User: The target is a PD-(D/E)XK nuclease family protein from Bacillaceae: MAEEVLTEVPFTLKVEREHSLYSLITANPADKHPFFLKGTIDLIYKKNGTWTIVDYKTDRAKQVEDYEKLQAFYRSQLSFYKYAWEELTGEIVTRDLLYFLEPNKIIAN

The starting binder is a nanobody: QVQLQESGGGLVQAGGSLRLSCAASGNIFSLRIIGWYRQAPGKEREFVAAISDNGRTVYADSVKGRFTISRDNAKNTVYLQMNSLKPEDTAVYYCASGYWLYWGQGTQVTVSS

Modelled complex:
Amino acid sequence: MAEEVLTEVPFTLKVEREHSLYSLITANPADKHPFFLKGTIDLIYKKNGTWTIVDYKTDRAKQVEDYEKLQAFYRSQLSFYKYAWEELTGEIVTRDLLYFLEPNKIIAN
Amino acid sequence: QVQLQESGGGLVQAGGSLRLSCAASGNIFSLRIIGWYRQAPGKEREFVAAISDNGRTVYADSVKGRFTISRDNAKNTVYLQMNSLKPEDTAVYYCASGYWLYWGQGTQVTVSS
Repeated sequence: MAEEVLTEVPFTLKVEREHSLYSLITANPADKHPFFLKGTIDLIYKKNGTWTIVDYKTDRAKQVEDYEKLQAFYRSQLSFYKYAWEELTGEIVTRDLLYFLEPNKIIAN
Repeated sequence: QVQLQESGGGLVQAGGSLRLSCAASGNIFSLRIIGWYRQAPGKEREFVAAISDNGRTVYADSVKGRFTISRDNAKNTVYLQMNSLKPEDTAVYYCASGYWLYWGQGTQVTVSS
């Protein structure tokens, strides 16, 4: 049983020039302004003392044979979601699940 | 480029101890949190412990009180001290970073009864 469940968790991360993420967002050395990373965590739950993110994908799984490429693409996005959760709450996400609603396929990490 | 290299695995009797090391290199974001996962044959990979560059730690319930994670930021090396080992701790132990994008090759820990 999950100890805590949250859905549709919005986040905004302000990334200042001094932040370690800044150079990952822009390679332009003239950039000095902050960047705002925004997103919504579809579902996050706590079980056995650790957090799991579940992310639902609807229209992006139309080509089943491309799941490996889609998984790699979404892994980077999910890493930012895990970072956002830690920044907002101080707690670490240890697992993620990608759920492709068509064709109803779940990929666990 | 992120590189993670585990060492320190081996065979140990129940009740014994092992110390695992993870030598890491990469950018600051990729190395902010470094953690350990393990996978026994036929089981899903499971979280063990993690430590941030500011020293904050988190442990899976199954290892609390027996395992201690520590970090030498100057060397970018993370250690997992495993005490009071049990046969159910037998697994390949993986070092991971970059919010689990990057993984080492793993080191085998075998605990005999």

Where do they meet?

Expert: All structures and binding effects here come from computation rather than experiment. Numbering is sequential along each chain, not by an antibody scheme.

The binder's CDR3 residues Y99, W100 and L101 lie against a helical face bearing target R75, S79, K82, Y83 and E86. Binder I33, Y37, F47 and V58 meet the neighboring surface, including target loop residues I92 and T94. Salt bridges join binder R32 to target E87 and binder E44 to target R95.

User: What does R32→N in CDR1 do?

Expert: It ranks about the same, so the starting design remains the running best. The salt bridge to target E87 gives way to a hydrogen bond with target S20. Binder Y99 also gains packing against target H19, while binder I33 loses contact with target E86. These gains and losses may cancel.

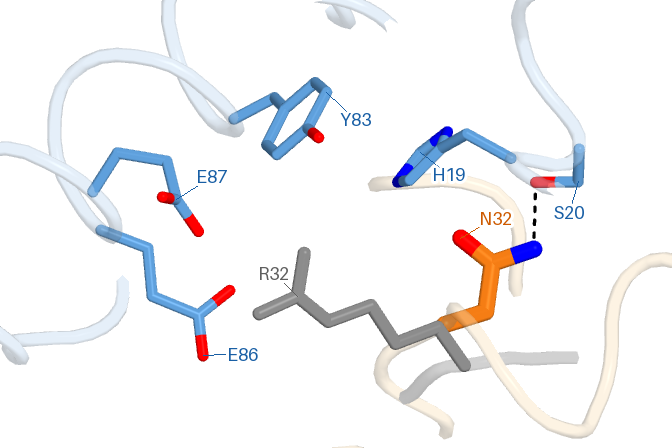
R32→N near target H19, S20 and E87, with the old side chain gray, the new one orange and target residues blue. These views use one predicted model apiece and draw its polar contacts as dashes; the discussion ignores those that don't recur across predictions.

User: And Y99→D in CDR3?

Expert: This mutant ranks far worse and is dropped. Tyrosine lies against target S79, K82 and Y83 and hydrogen-bonds to E86. With aspartate, the binder cannot be placed reliably. Losing the ring and bringing a negative charge near target E86 are both plausible causes.

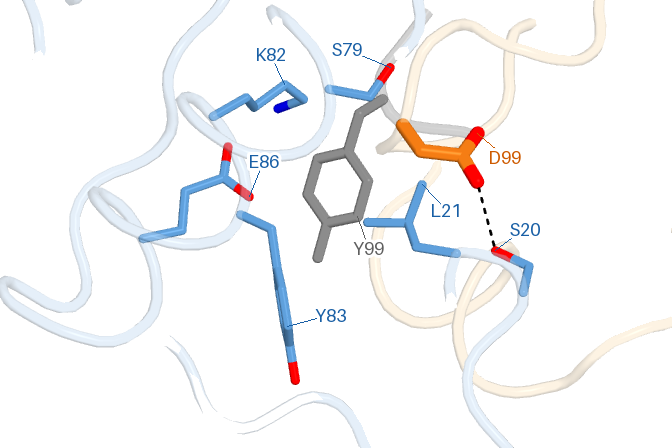
Y99→D beside target S79, K82, Y83 and E86.

User: What about S52→R in CDR2?

Expert: It is predicted to strengthen binding and becomes the running best. Serine has no consistent partner, whereas arginine rests against target E86, forms a salt bridge with it and hydrogen-bonds to the backbone of target G90. Binder Y99 gains packing against E86 too. A long, positive side chain seems well suited to this acidic spot.

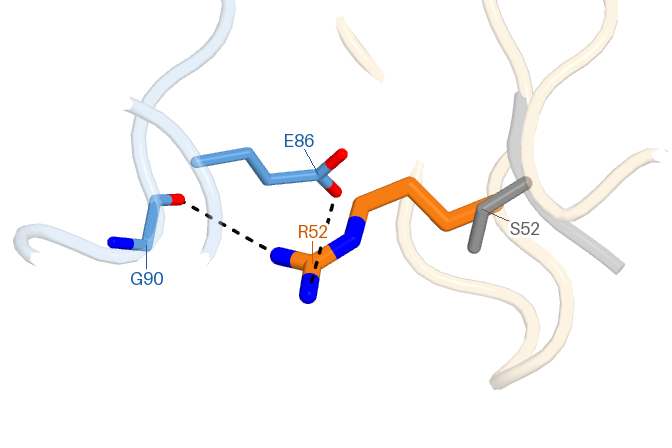
S52→R with target E86 and G90.

User: How does S30→K/L101→Y fare?

Expert: It ranks better, and both mutations carry forward. In CDR3, leucine contacts target R75; tyrosine spreads across target L24, R75 and S76, while its backbone hydrogen-bonds to R75 and S79. Binder Y102 also picks up target S20. In CDR1, serine's packing against S20 is replaced by lysine's glancing contact with target E18 and S20. The contacts point toward the tyrosine, but this pair cannot separate the effects.

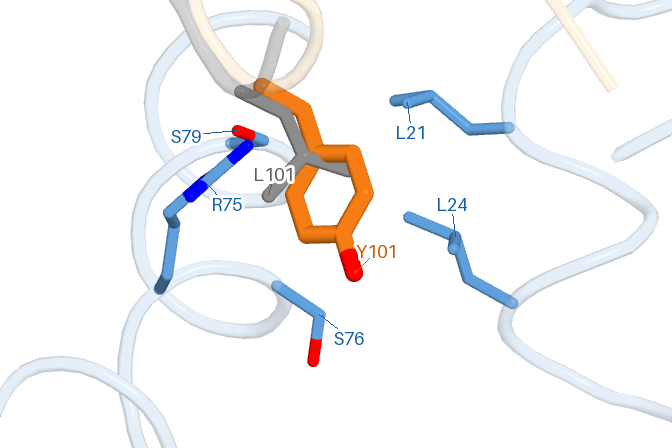
L101→Y among target L24, R75, S76 and S79.

User: What happens with Y101→E?

Expert: It is expected to reduce affinity sharply, so Y101 stays. Glutamate hydrogen-bonds to target S76 and S79 and lies against L21 and L24, but loses tyrosine's contacts with R75. Placing a charge beside leucines may cost more than the new hydrogen bonds repay.

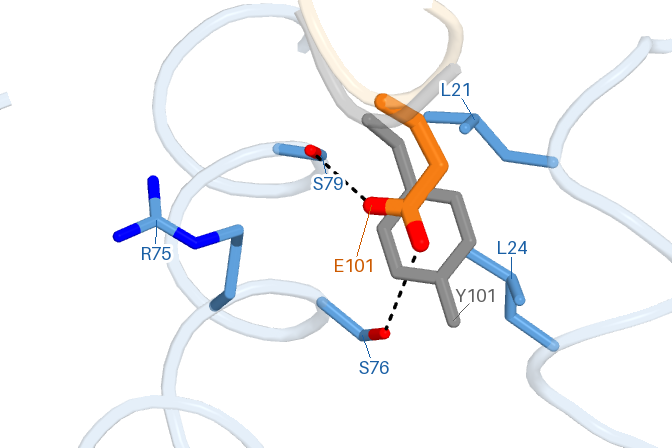
Y101→E with target L21, L24, R75, S76 and S79.

User: And R32→E/R52→D/Y99→D/Y101→H, across all three CDRs?

Expert: That ranks far worse, leaving the running best unchanged. No dependable bound arrangement emerges, so the new contacts are unknown. Acids replace the arginines that pair with target E87 and E86, which could cause repulsion, and both tyrosines on the helical face are lost. Y99→D is already heavily penalized alone, and the others' shares cannot be assigned.

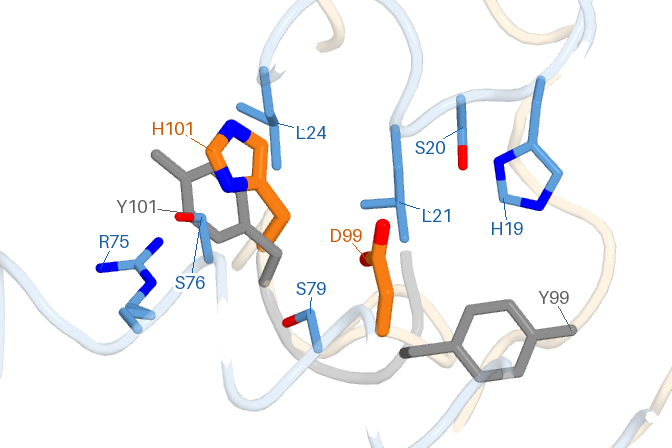
Y99→D/Y101→H laid onto the earlier design's pose, near target H19, L24, R75 and S79.

User: What does R32→Y/W100→H do?

Expert: It is predicted to weaken binding and is not kept. Tryptophan leans on target K82 and hydrogen-bonds to the backbone of V93, while the smaller histidine holds no lasting contact. Binder position 32 swaps its salt bridge to target E87 for packing against H19, and binder R52 loses its hydrogen bond to target G90. Either mutation could contribute.

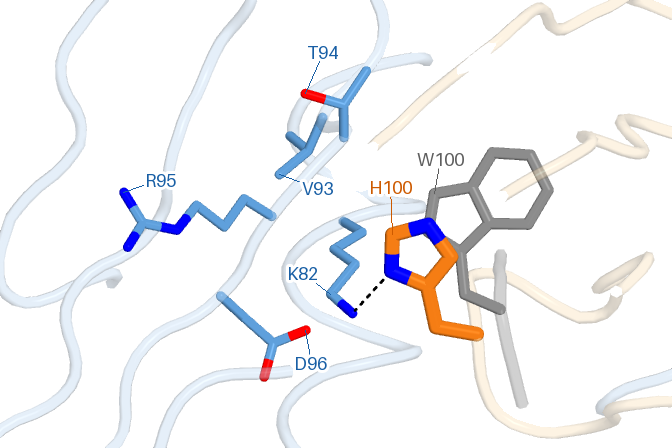
W100→H near target K82, V93 and T94.

User: How about Y101→T?

Expert: It ranks worse, so tyrosine remains. Threonine still touches target L24 and hydrogen-bonds to S79, but no longer packs against R75 or S76. It is probably too short to cover the patch that the ring spans.

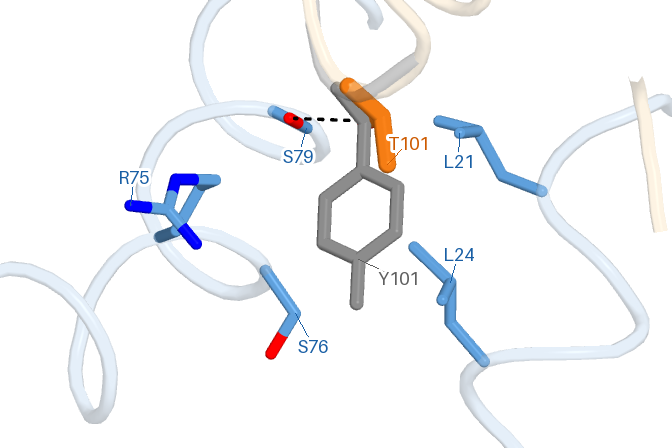
Y101→T beside target L24, R75, S76 and S79.

User: And G98→F/Y99→F in CDR3?

Expert: A large drop in affinity is expected, and the pair is discarded. The mutant has no trustworthy placement on the target. Glycine just grazes target S20, L21 and S79, so a ring there may not fit. Phenylalanine at 99 also lacks the hydroxyl for hydrogen bonding to target E86. Either or both could be responsible.

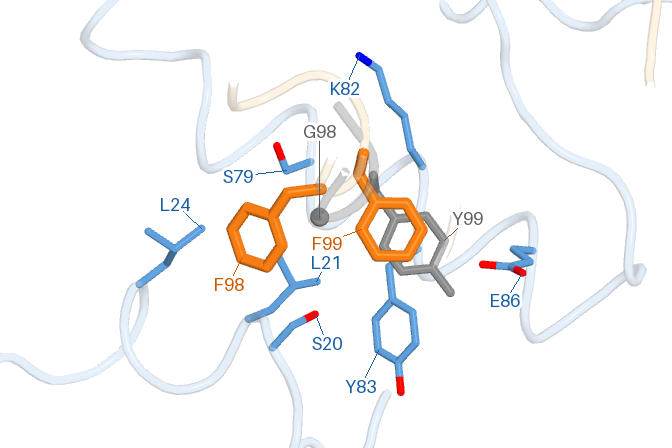
G98→F/Y99→F with target S20, L21, S79 and E86.

User: What comes of R32→Q?

Expert: It is expected to enhance affinity, making this mutant the running best. Glutamine gives up the salt bridge to target E87, but packs against H19 and hydrogen-bonds to both the side chain and backbone of S20. Asparagine also reaches S20 without a net gain, so glutamine's extra carbon may let the amide engage this loop more fully.

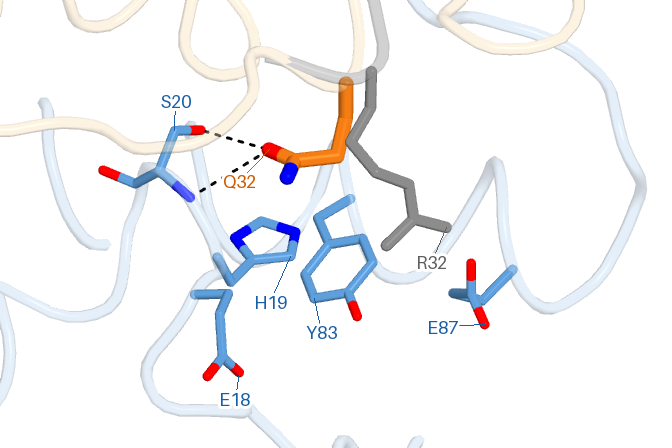
R32→Q near target H19, S20 and E87.

User: What about D53→E in CDR2?

Expert: Predicted binding is essentially unchanged, and D53 stays. Neither acid makes a persistent target contact, so the extra length apparently has nothing to act on.

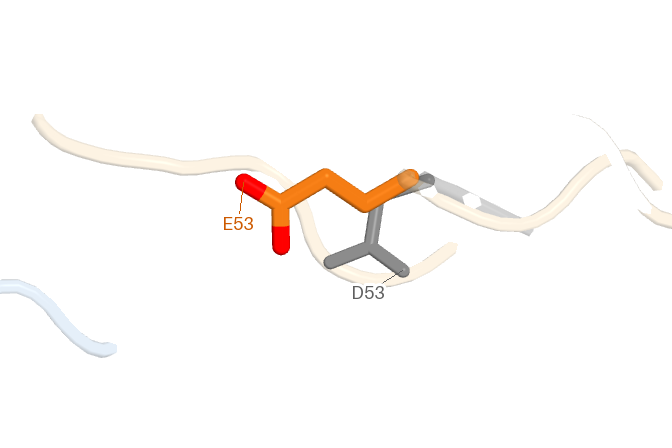
D53→E, with no target residue close enough to be drawn.

User: How does I28→T/L31→F/I34→S/Y102→F compare?

Expert: It ranks better, and all four mutations enter the running best. Contacts shift around target S20. In CDR1, T28 loses isoleucine's packing there, while F31 settles against a residue that leucine only brushes, and F29 joins in. In CDR3, F102 loses tyrosine's hydrogen bond to the S20 backbone and most of its contact. Position 34 has no regular target partner either way, and binder R52 gains packing against target E86. The new aromatic packing may outweigh the losses, but no single mutation can be credited.

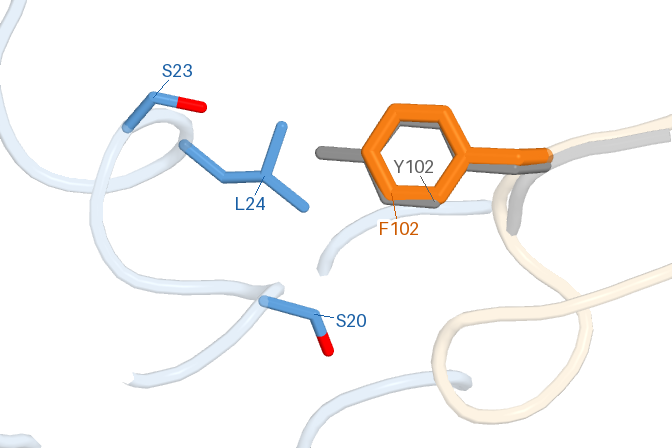
Y102→F beside target S20, S23 and L24.

User: And R52→A?

Expert: Binding is predicted to weaken greatly, so R52 is retained. Alanine touches target I92 but loses the salt bridge to E86 and the hydrogen bond to G90. Farther away, binder F29 and F31 lose their packing against target S20, and binder E44 its salt bridge to target R95. New contacts from binder A50 and D53 do not compensate. Arginine may help set the position of the whole binder.

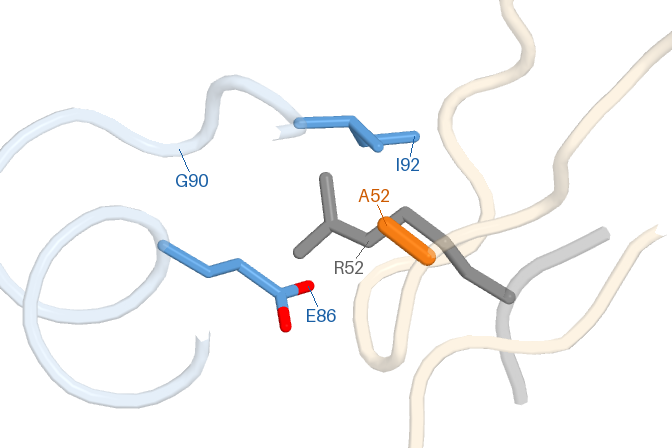
R52→A with target E86, G90 and I92.

User: What does Y101→G do?

Expert: This mutant ranks far worse and is set aside. Glycine offers a backbone hydrogen bond to target S79, but the packing against L24, R75 and S76 disappears. Binder F29 also slips off target S20. Lost coverage is a likely cause, perhaps with added flexibility in CDR3.

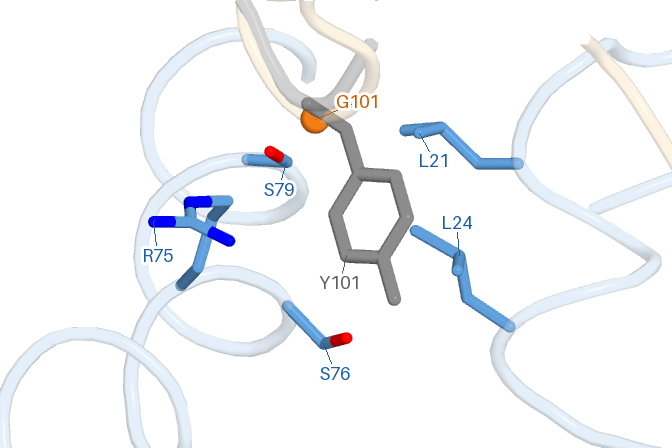
Y101→G among target L24, R75, S76 and S79.

User: What about returning to leucine with Y101→L?

Expert: It is expected to reduce affinity, so the running best stands. Leucine packs against target L21, L24, R75 and S76, but the hydrogen bond from its backbone to R75 is missing. The ring may seat the loop more favorably. This isolates tyrosine's advantage, which S30→K/L101→Y only suggests.

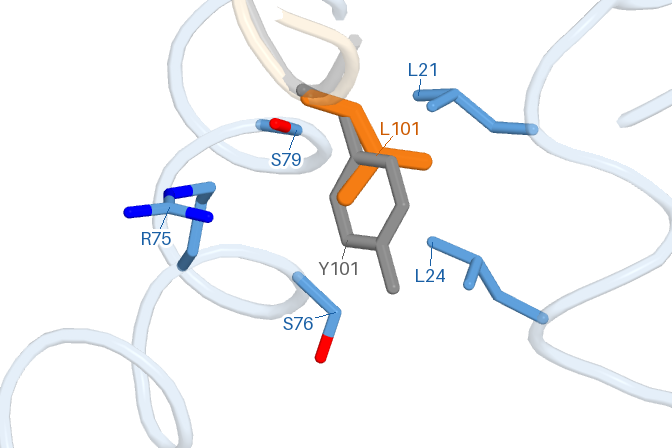
Y101→L with target L21, L24, R75 and S76.

User: And returning to arginine with Q32→R?

Expert: That ranks worse, and Q32 is kept. The salt bridge to target E87 returns at the expense of the hydrogen bonds to H19 and S20 and the packing against H19. Well-placed neutral contacts appear to be worth more here than the charge pair.

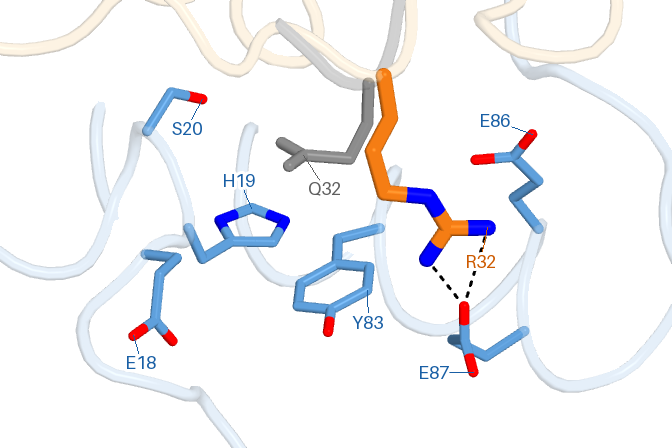
Q32→R near target H19, S20 and E87.

User: How does K30→S/Q32→S/S34→V/Y101→L fare?

Expert: It ranks far worse and is not adopted. Serine at 32 only skims target H19 and S20, losing glutamine's hydrogen bonds, and binder F31 no longer packs against S20. Leucine at 101 keeps the packing but loses the backbone hydrogen bond to target R75. Positions 30 and 34 have little or no contact either way. The penalty exceeds that of Y101→L alone, plausibly because of position 32, though that is not isolated.

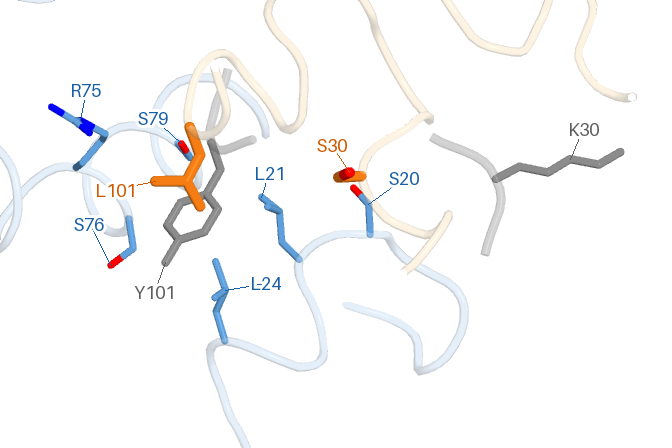
K30→S/Y101→L with target S20, L24, R75 and S76.

User: Which design is best overall?

Expert: The one carrying I28→T/S30→K/L31→F/R32→Q/I34→S/S52→R/L101→Y/Y102→F. It ranks far better than the start, and its interface is predicted with confidence.

Its sequence is: QVQLQESGGGLVQAGGSLRLSCAASGNTFKFQISGWYRQAPGKEREFVAAIRDNGRTVYADSVKGRFTISRDNAKNTVYLQMNSLKPEDTAVYYCASGYWYFWGQGTQVTVSS

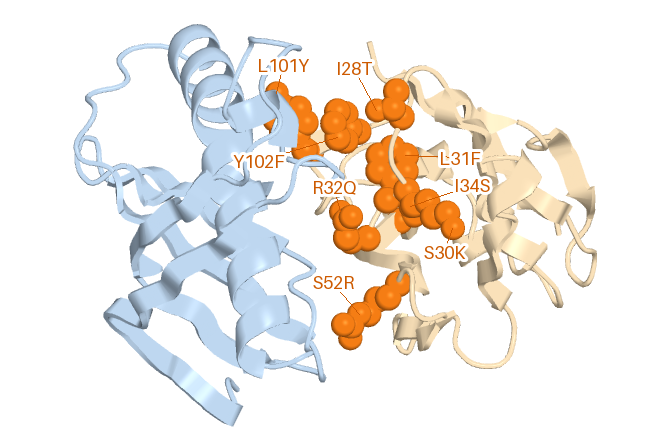
The final complex, with the target pale blue, the binder pale orange and side chains that differ from the start as orange spheres.

User: What does this target want from a binder?

Expert: The predictions favor an aromatic CDR3 against the helical face: Y99 across target S79, K82, Y83 and E86, W100 at target K82 and V93, and Y101 over target L24, R75 and S76. Tyrosine at 101 outranks leucine and threonine, and outranks glycine and glutamate by a wide margin. The case for W100 rests on its contacts and a paired mutation.

They also favor a long, positive R52 for target E86 and G90, and a neutral amide with enough reach, Q32, for target H19 and S20. Binder F29 and F31 add packing at S20, though their individual value is uncertain. Binder I33, Y37, E44, F47 and V58 support the interface along target I92, T94 and R95, but none is tested by mutation.

The predictions argue against acids at 99 or 101, small side chains at 52 or 101, and a bulky residue at 98 combined with loss of the Y99 hydroxyl.